A tyrosine stood out on one helix of the target, an archaeal DUF5655 domain-containing protein, with aliphatic side chains around it and a strand running alongside. An 84-residue minibinder met this surface with two helices and the loop between them. The structures and binding effects described here were all predicted by computation, and none was measured.

Target sequence: MSKSLNDIYDKLINALYLKYKHIIKRVTSQYRGNRIIKVRIIFLDNSFLDIFWSSSGKYSLHWERRHIDNTLYRYDNAPHWKDIPTFPKHFHNGSEDNVTISNLPDNPFEAIMQFLDFIAHMLMKK

Starting binder, the first baseline: MTKEEKEEVKEYSSALSRVVRNFRGLEITAEKLDKMGKAQKYINTFIESGDSMSEEERKEALEEMRKLLEYLEKKLAEAKKKAQ

The two are predicted to dock like this:
Amino acid sequence: MSKSLNDIYDKLINALYLKYKHIIKRVTSQYRGNRIIKVRIIFLDNSFLDIFWSSSGKYSLHWERRHIDNTLYRYDNAPHWKDIPTFPKHFHNGSEDNVTISNLPDNPFEAIMQFLDFIAHMLMKK
Amino acid sequence: MTKEEKEEVKEYSSALSRVVRNFRGLEITAEKLDKMGKAQKYINTFIESGDSMSEEERKEALEEMRKLLEYLEKKLAEAKKKAQ
Repeated sequence: MSKSLNDIYDKLINALYLKYKHIIKRVTSQYRGNRIIKVRIIFLDNSFLDIFWSSSGKYSLHWERRHIDNTLYRYDNAPHWKDIPTFPKHFHNGSEDNVTISNLPDNPFEAIMQFLDFIAHMLMKK
Repeated sequence: MTKEEKEEVKEYSSALSRVVRNFRGLEITAEKLDKMGKAQKYINTFIESGDSMSEEERKEALEEMRKLLEYLEKKLAEAKKKAQ
């Protein structure tokens, strides 16, 4: 059974304060009706992660850094990249046009945690 | 640990869960995340290691949990007023 961002929101916030508070400046969210449709995590370097994950399984995990070092990193499953072996899943690795395979799990919480680990590792390199 | 101490930490754990739920749709700053994390760590340490703590250490931990939750509940009330 697919779970949406709304279904895992409380678990996500718990993970943020337990595992990732050291890199986070603030967290905001957007509602439509009574459902959370987006979470934005702003990191200490002012880059940010936008999280969308619908009950139908469509998602976008977008780490925005273009205003800092002209890069971005995004996992999504929009069906635009038919030649990628993990279609429709794909990863924009550093730029929009550098598209590679996605190894994200299909479970929303696990996928978000995996990307946060990647982000935390990248932030500590600097 | 006394029965009263066990009930008190259980109450604080429930209160932290409620605070987190009630921040849905509201901004959570780094300071609020830090306090949430500290509160959870005090709660976890108390549950895991409370029998190894002195009576004085347990009293201090429970007082710190209380202070952290009071801070968070105050900030929640403030954030709800701004959203009105």

The first design carried S52→K, at a position in the binder's second helix with no lasting target contact. What it did, basically, was leave predicted binding about where it was. The lysine found no partner either, and the serine stayed.

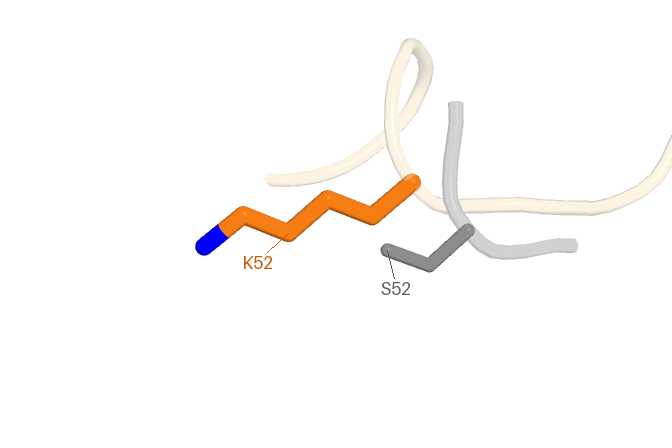
S52→K, with the old side chain in gray and the new in orange; target residues, blue in the close-ups, are too distant to appear here. Dashes in these pictures mark polar contacts in a single prediction; the text counts only contacts that most of the models share.

L33→A shortened a second-helix leucine that lay against the target's Y17 and I24. The variant showed far poorer predicted binding and could not be placed on the target with confidence. The leucine probably anchored the binder between the target's helix and strand.

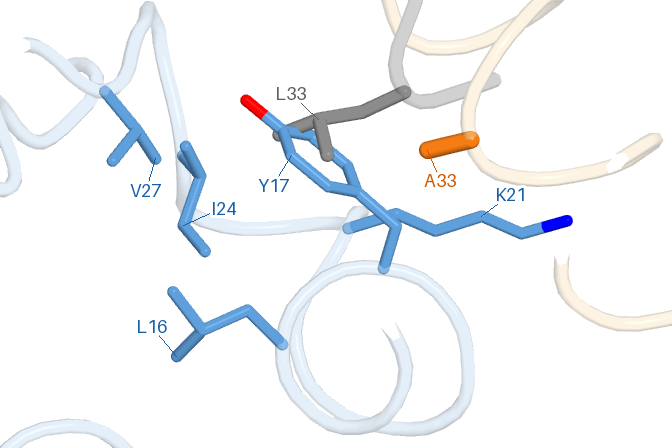
L33→A, with target residues L16, Y17, K21, I24 and V27.

M36→F put a ring where the binder's methionine rested on the target's Y17. One would have expected this variant to bind much more weakly than the baseline. The phenylalanine still touched Y17, but the binder's Q40 lost its hydrogen bond to that tyrosine. In the binder's loop, R24 and G25 gained hydrogen bonds while R24 stopped packing against target Y31, so the rigid ring may have shifted the whole fit.

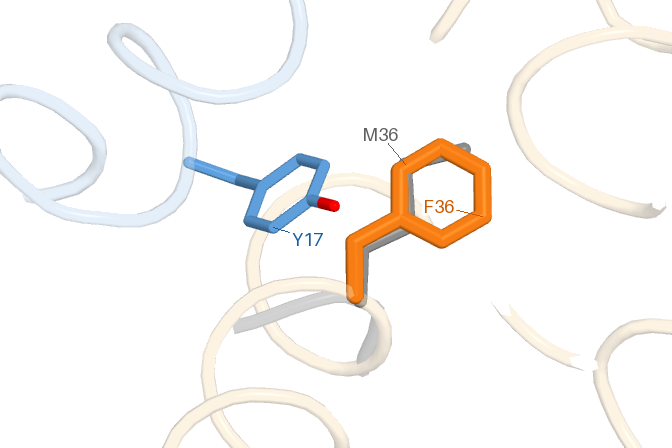
M36→F beside the target's Y17.

A39→L enlarged a second-helix alanine that had no regular contact with the target. This binder outperformed the baseline in predicted binding, and the mutation was carried forward. The leucine also stayed off the target, and the binder's R24 lost its packing against target I36, so the contacts did not explain the gain. Perhaps leucine steadied the binder's own fold.

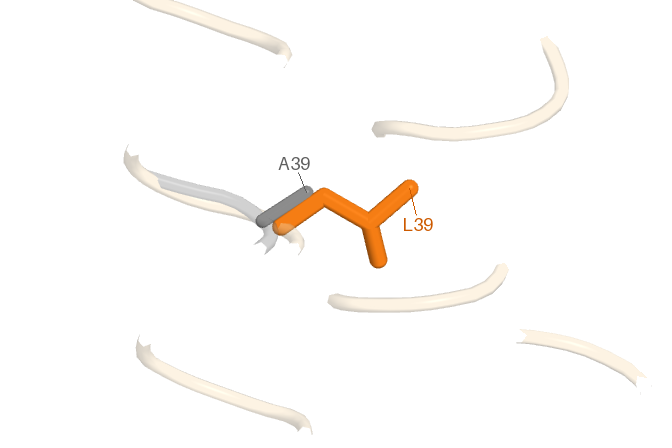
A39→L, with no target residue near enough to draw.

L33→V placed a shorter, branched side chain at the binder position facing the target's Y17 and I24. As far as predicted binding went, it was severely detrimental. No reliable arrangement of the complex emerged. Valine is hydrophobic, but it presumably lacked leucine's reach and shape.

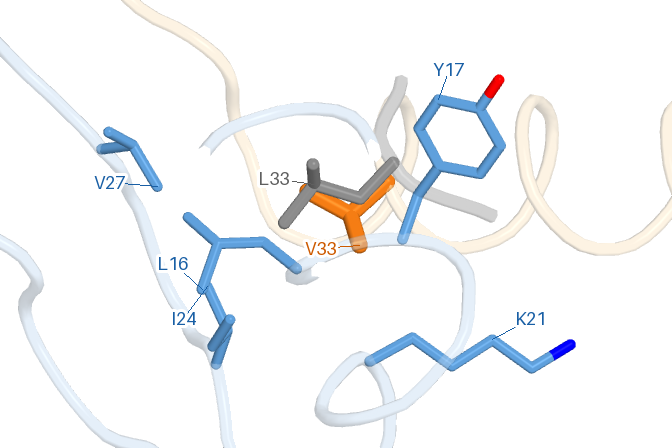
L33→V among the target's L16, Y17, K21, I24 and V27.

V20→L lengthened a valine in the binder's first helix that sat against the target's D10 and I13. What this did was sharply reduce computed binding. The leucine kept I13 but traded D10 for Y17, while the binder lost the salt bridge from R21 to D10 and the hydrogen bond from Q40 to Y17. The extra bulk seemed to disturb its neighbours.

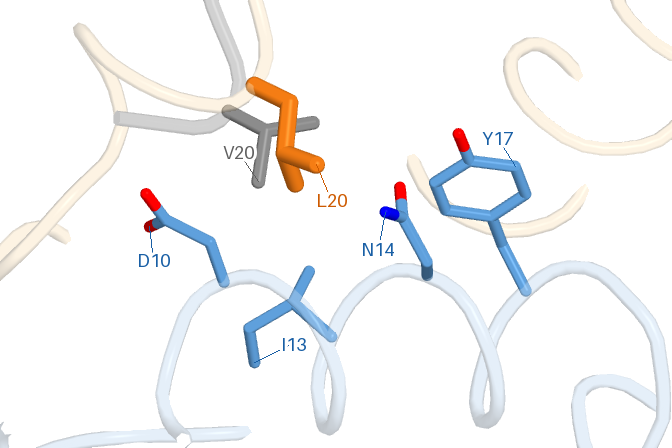
V20→L, with target residues D10, I13, N14 and Y17.

E27→Y replaced a glutamate in the binder's loop that lay across the target's R26 and T28 and formed a salt bridge with R26. The variant showed much poorer modelled binding. Tyrosine kept the packing but not the charge pair, the likeliest cause. Contacts also moved nearby, with the binder's R21 taking over from R24 at the target's N6 and Y9.

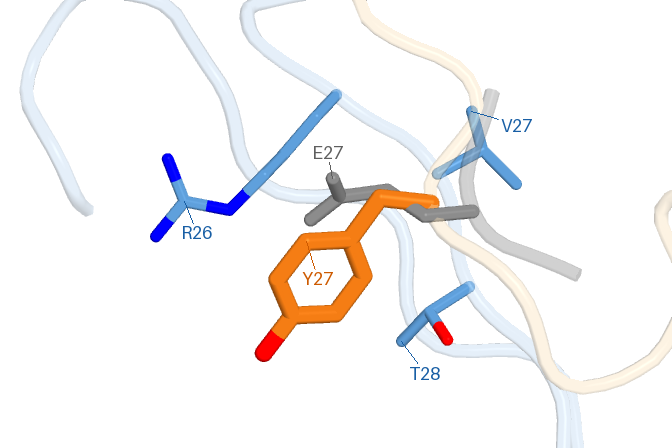
E27→Y beside the target's R26, V27 and T28.

L33→Y brought an aromatic ring to the spot where the binder's leucine met the target's Y17 and I24. One would have expected far weaker binding than the baseline's. The binder had no convincing placement, which suggested that a broad, polar-tipped ring did not suit the space.

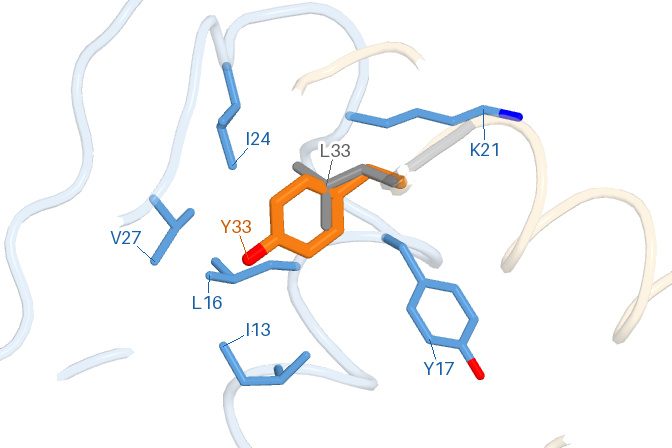
L33→Y, with target residues I13, L16, Y17, K21, I24 and V27.

L33→M exchanged the same leucine, against Y17 and I24, for an unbranched side chain of similar size. This binder fell far short of the baseline in predicted binding. Methionine touched the target's L16 and Y17 but gave up I24, and the salt bridge from binder R21 to target D10 disappeared. Matching leucine's volume was apparently not enough without its shape.

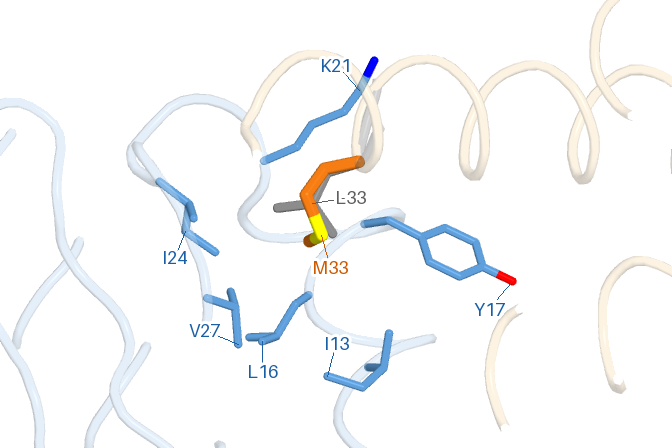
L33→M among the target's I13, L16, Y17, K21, I24 and V27.

Q40→L changed a second-helix glutamine that lay against the target's Y17 and L18 and hydrogen-bonded to Y17. For computed binding, the mutation was strongly detrimental. Leucine packed against the same residues but could not make the hydrogen bond, so the amide was probably what mattered, even on this largely nonpolar patch.

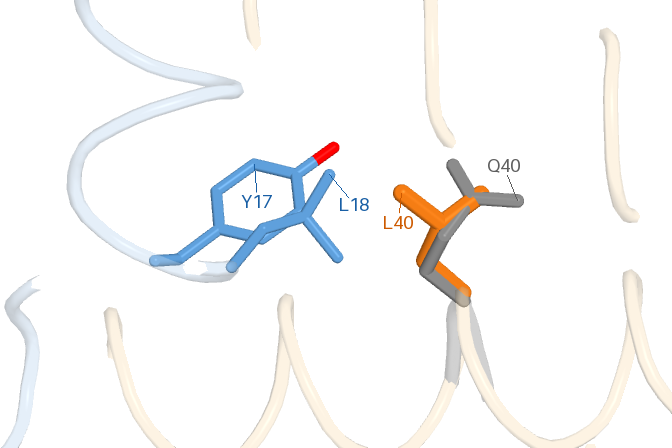
Q40→L beside the target's Y17 and L18.

L33→G removed altogether the binder side chain that reached the target's Y17 and I24. Its effect was to cut predicted binding drastically, leaving no dependable bound position. Besides losing the packing, glycine may have loosened the helix.

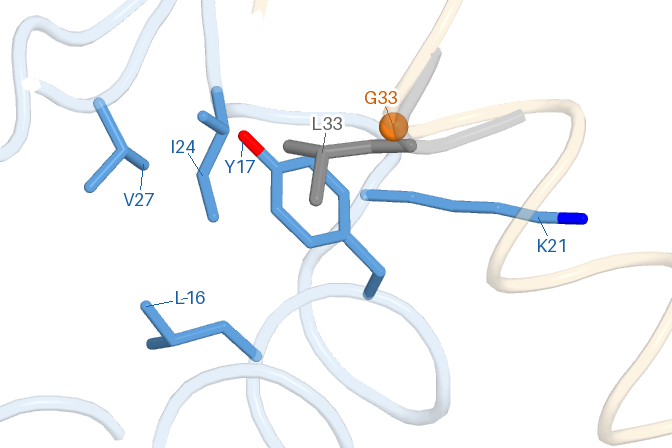
L33→G, with target residues L16, Y17, K21, I24 and V27.

I28→A trimmed an isoleucine in the binder's loop whose side chain touched the target's I13 and whose backbone hydrogen-bonded to that of target V27. The variant showed far poorer predicted binding, and its position on the target became uncertain. Alanine can make the same backbone bond, so the side chain was probably needed to seat the loop.

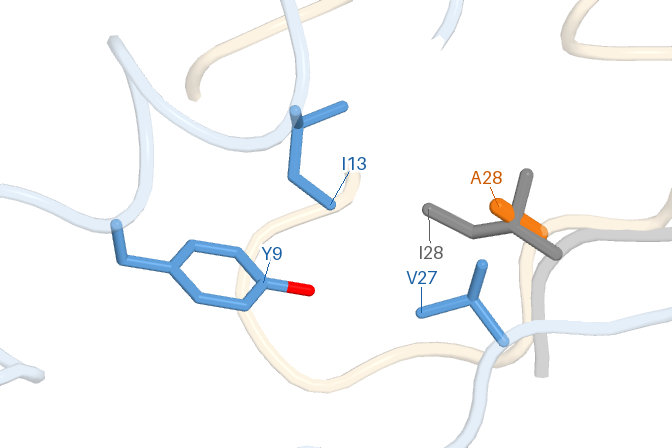
I28→A, with target residues Y9, I13 and V27.

R21→M replaced a first-helix arginine that formed a salt bridge with the target's D10. One would have expected this variant to bind more weakly than the baseline, though not drastically so. Methionine only grazed D10, and the missing charge pair plausibly accounted for the drop.

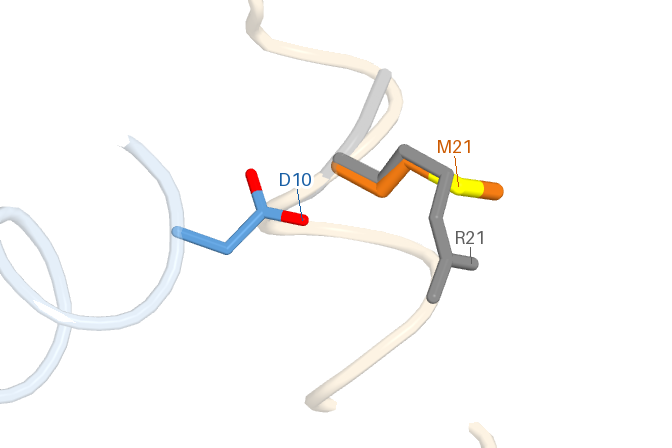
R21→M beside the target's D10.

M36→T put a short, polar residue in place of the binder's methionine on target Y17. This design badly underperformed the baseline in modelled binding and gave no trustworthy complex. Taken with the phenylalanine result, this suggested that the position needed both length and flexibility.

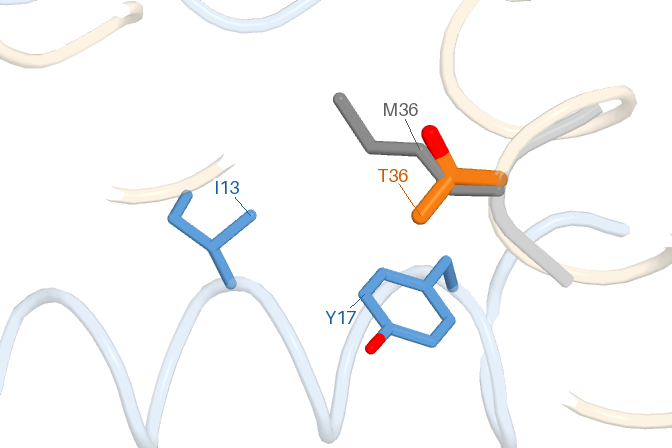
M36→T, with target residues I13 and Y17.

D34→E extended the second-helix aspartate that paired with the target's K21. As far as predicted binding went, it was essentially neutral. Glutamate kept the salt bridge and added some packing against K21, so the pairing seemed to tolerate either length. The baseline kept aspartate.

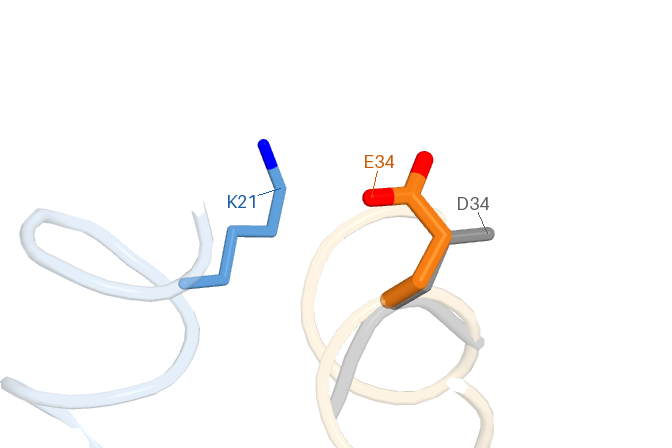
D34→E beside the target's K21.

K32→I swapped a second-helix lysine, which made no persistent target contact, for a hydrophobic residue. What it did was boost predicted binding, and it joined A39→L in the baseline. The isoleucine did not engage the target either, so the contacts offered no explanation. It may have firmed up the binder next to L33.

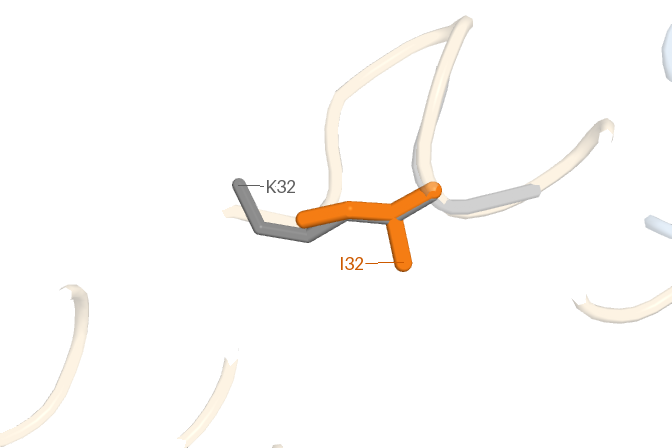
K32→I, with no target residue within drawing range.

K82→A removed a lysine from the binder's third helix, again without a stable partner on the target. The variant showed roughly unchanged computed binding. Alanine likewise made no steady contact, and it was not kept.

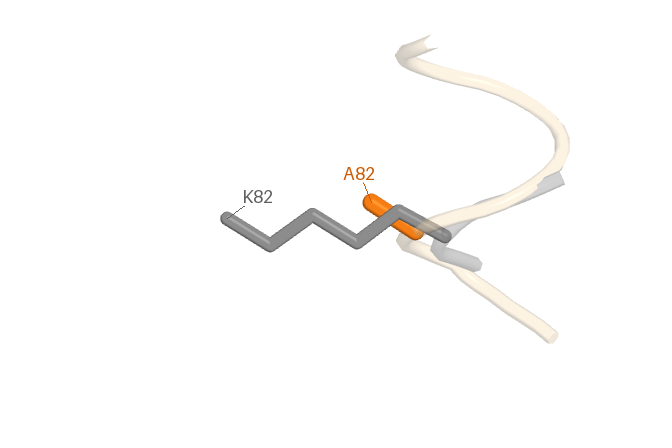
K82→A, with no target residue close enough to show.

I28→T put a smaller, polar side chain on the loop residue that touched the target's I13 and paired with the backbone of V27. One would have expected much weaker binding than the baseline's. The backbone bond survived, but the I13 contact went, as did that between binder V20 and target D10. Backbone pairing alone appeared insufficient.

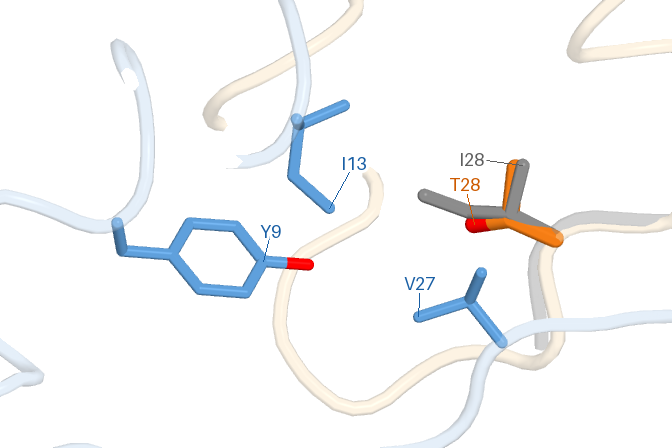
I28→T among the target's Y9, I13 and V27.

I28→A was tried again, now with K32→I in place, trimming the same isoleucine at the target's I13 and V27. This binder fell far below the baseline in predicted binding and again could not be placed reliably. Whatever K32→I contributed, it did not seem to replace the hydrophobic contact with I13.

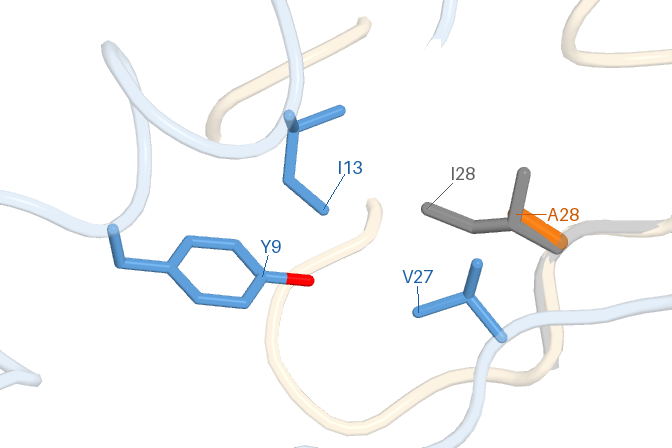
I28→A beside the target's Y9, I13 and V27.

The best design overall carried A39→L and K32→I. It was predicted to bind far better than the starting binder, with a confidently modelled interface.

Final binder: MTKEEKEEVKEYSSALSRVVRNFRGLEITAEILDKMGKLQKYINTFIESGDSMSEEERKEALEEMRKLLEYLEKKLAEAKKKAQ

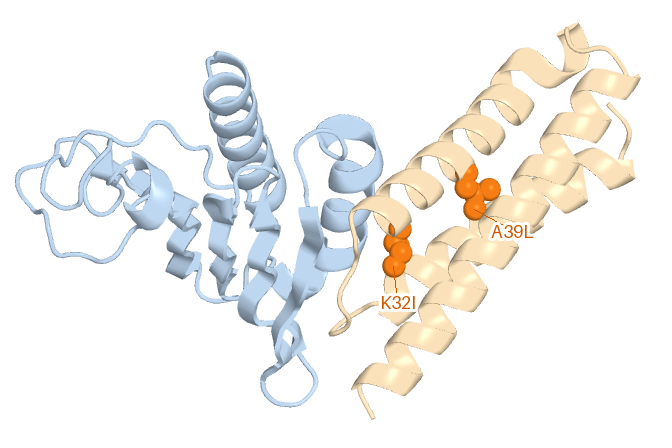
The final complex, with the target in pale blue, the binder in pale orange, and the side chains from K32→I and A39→L as orange spheres.

What the predictions favored for this target was a closely fitted hydrophobic centre: binder L33 against target Y17 and I24, a flexible M36 on Y17, and I28 and a compact V20 on target I13. Around it they favored polar partners, with the amide of binder Q40 bonding to Y17, an acid at 27 for target R26, arginine at 21 for target D10, and either acid at 34 for target K21. The binder's R24 also paired with D10, and the backbones of G25 and A30 bonded to the target's strand, though these positions were never varied.

The changes to avoid were shrinking, enlarging or reshaping the central side chains, especially L33, where every replacement tried was heavily penalized, and trading a hydrogen bond or salt bridge for packing alone. The predicted gains came from leaving that interface intact and placing larger aliphatic residues beside it, at binder positions 32 and 39.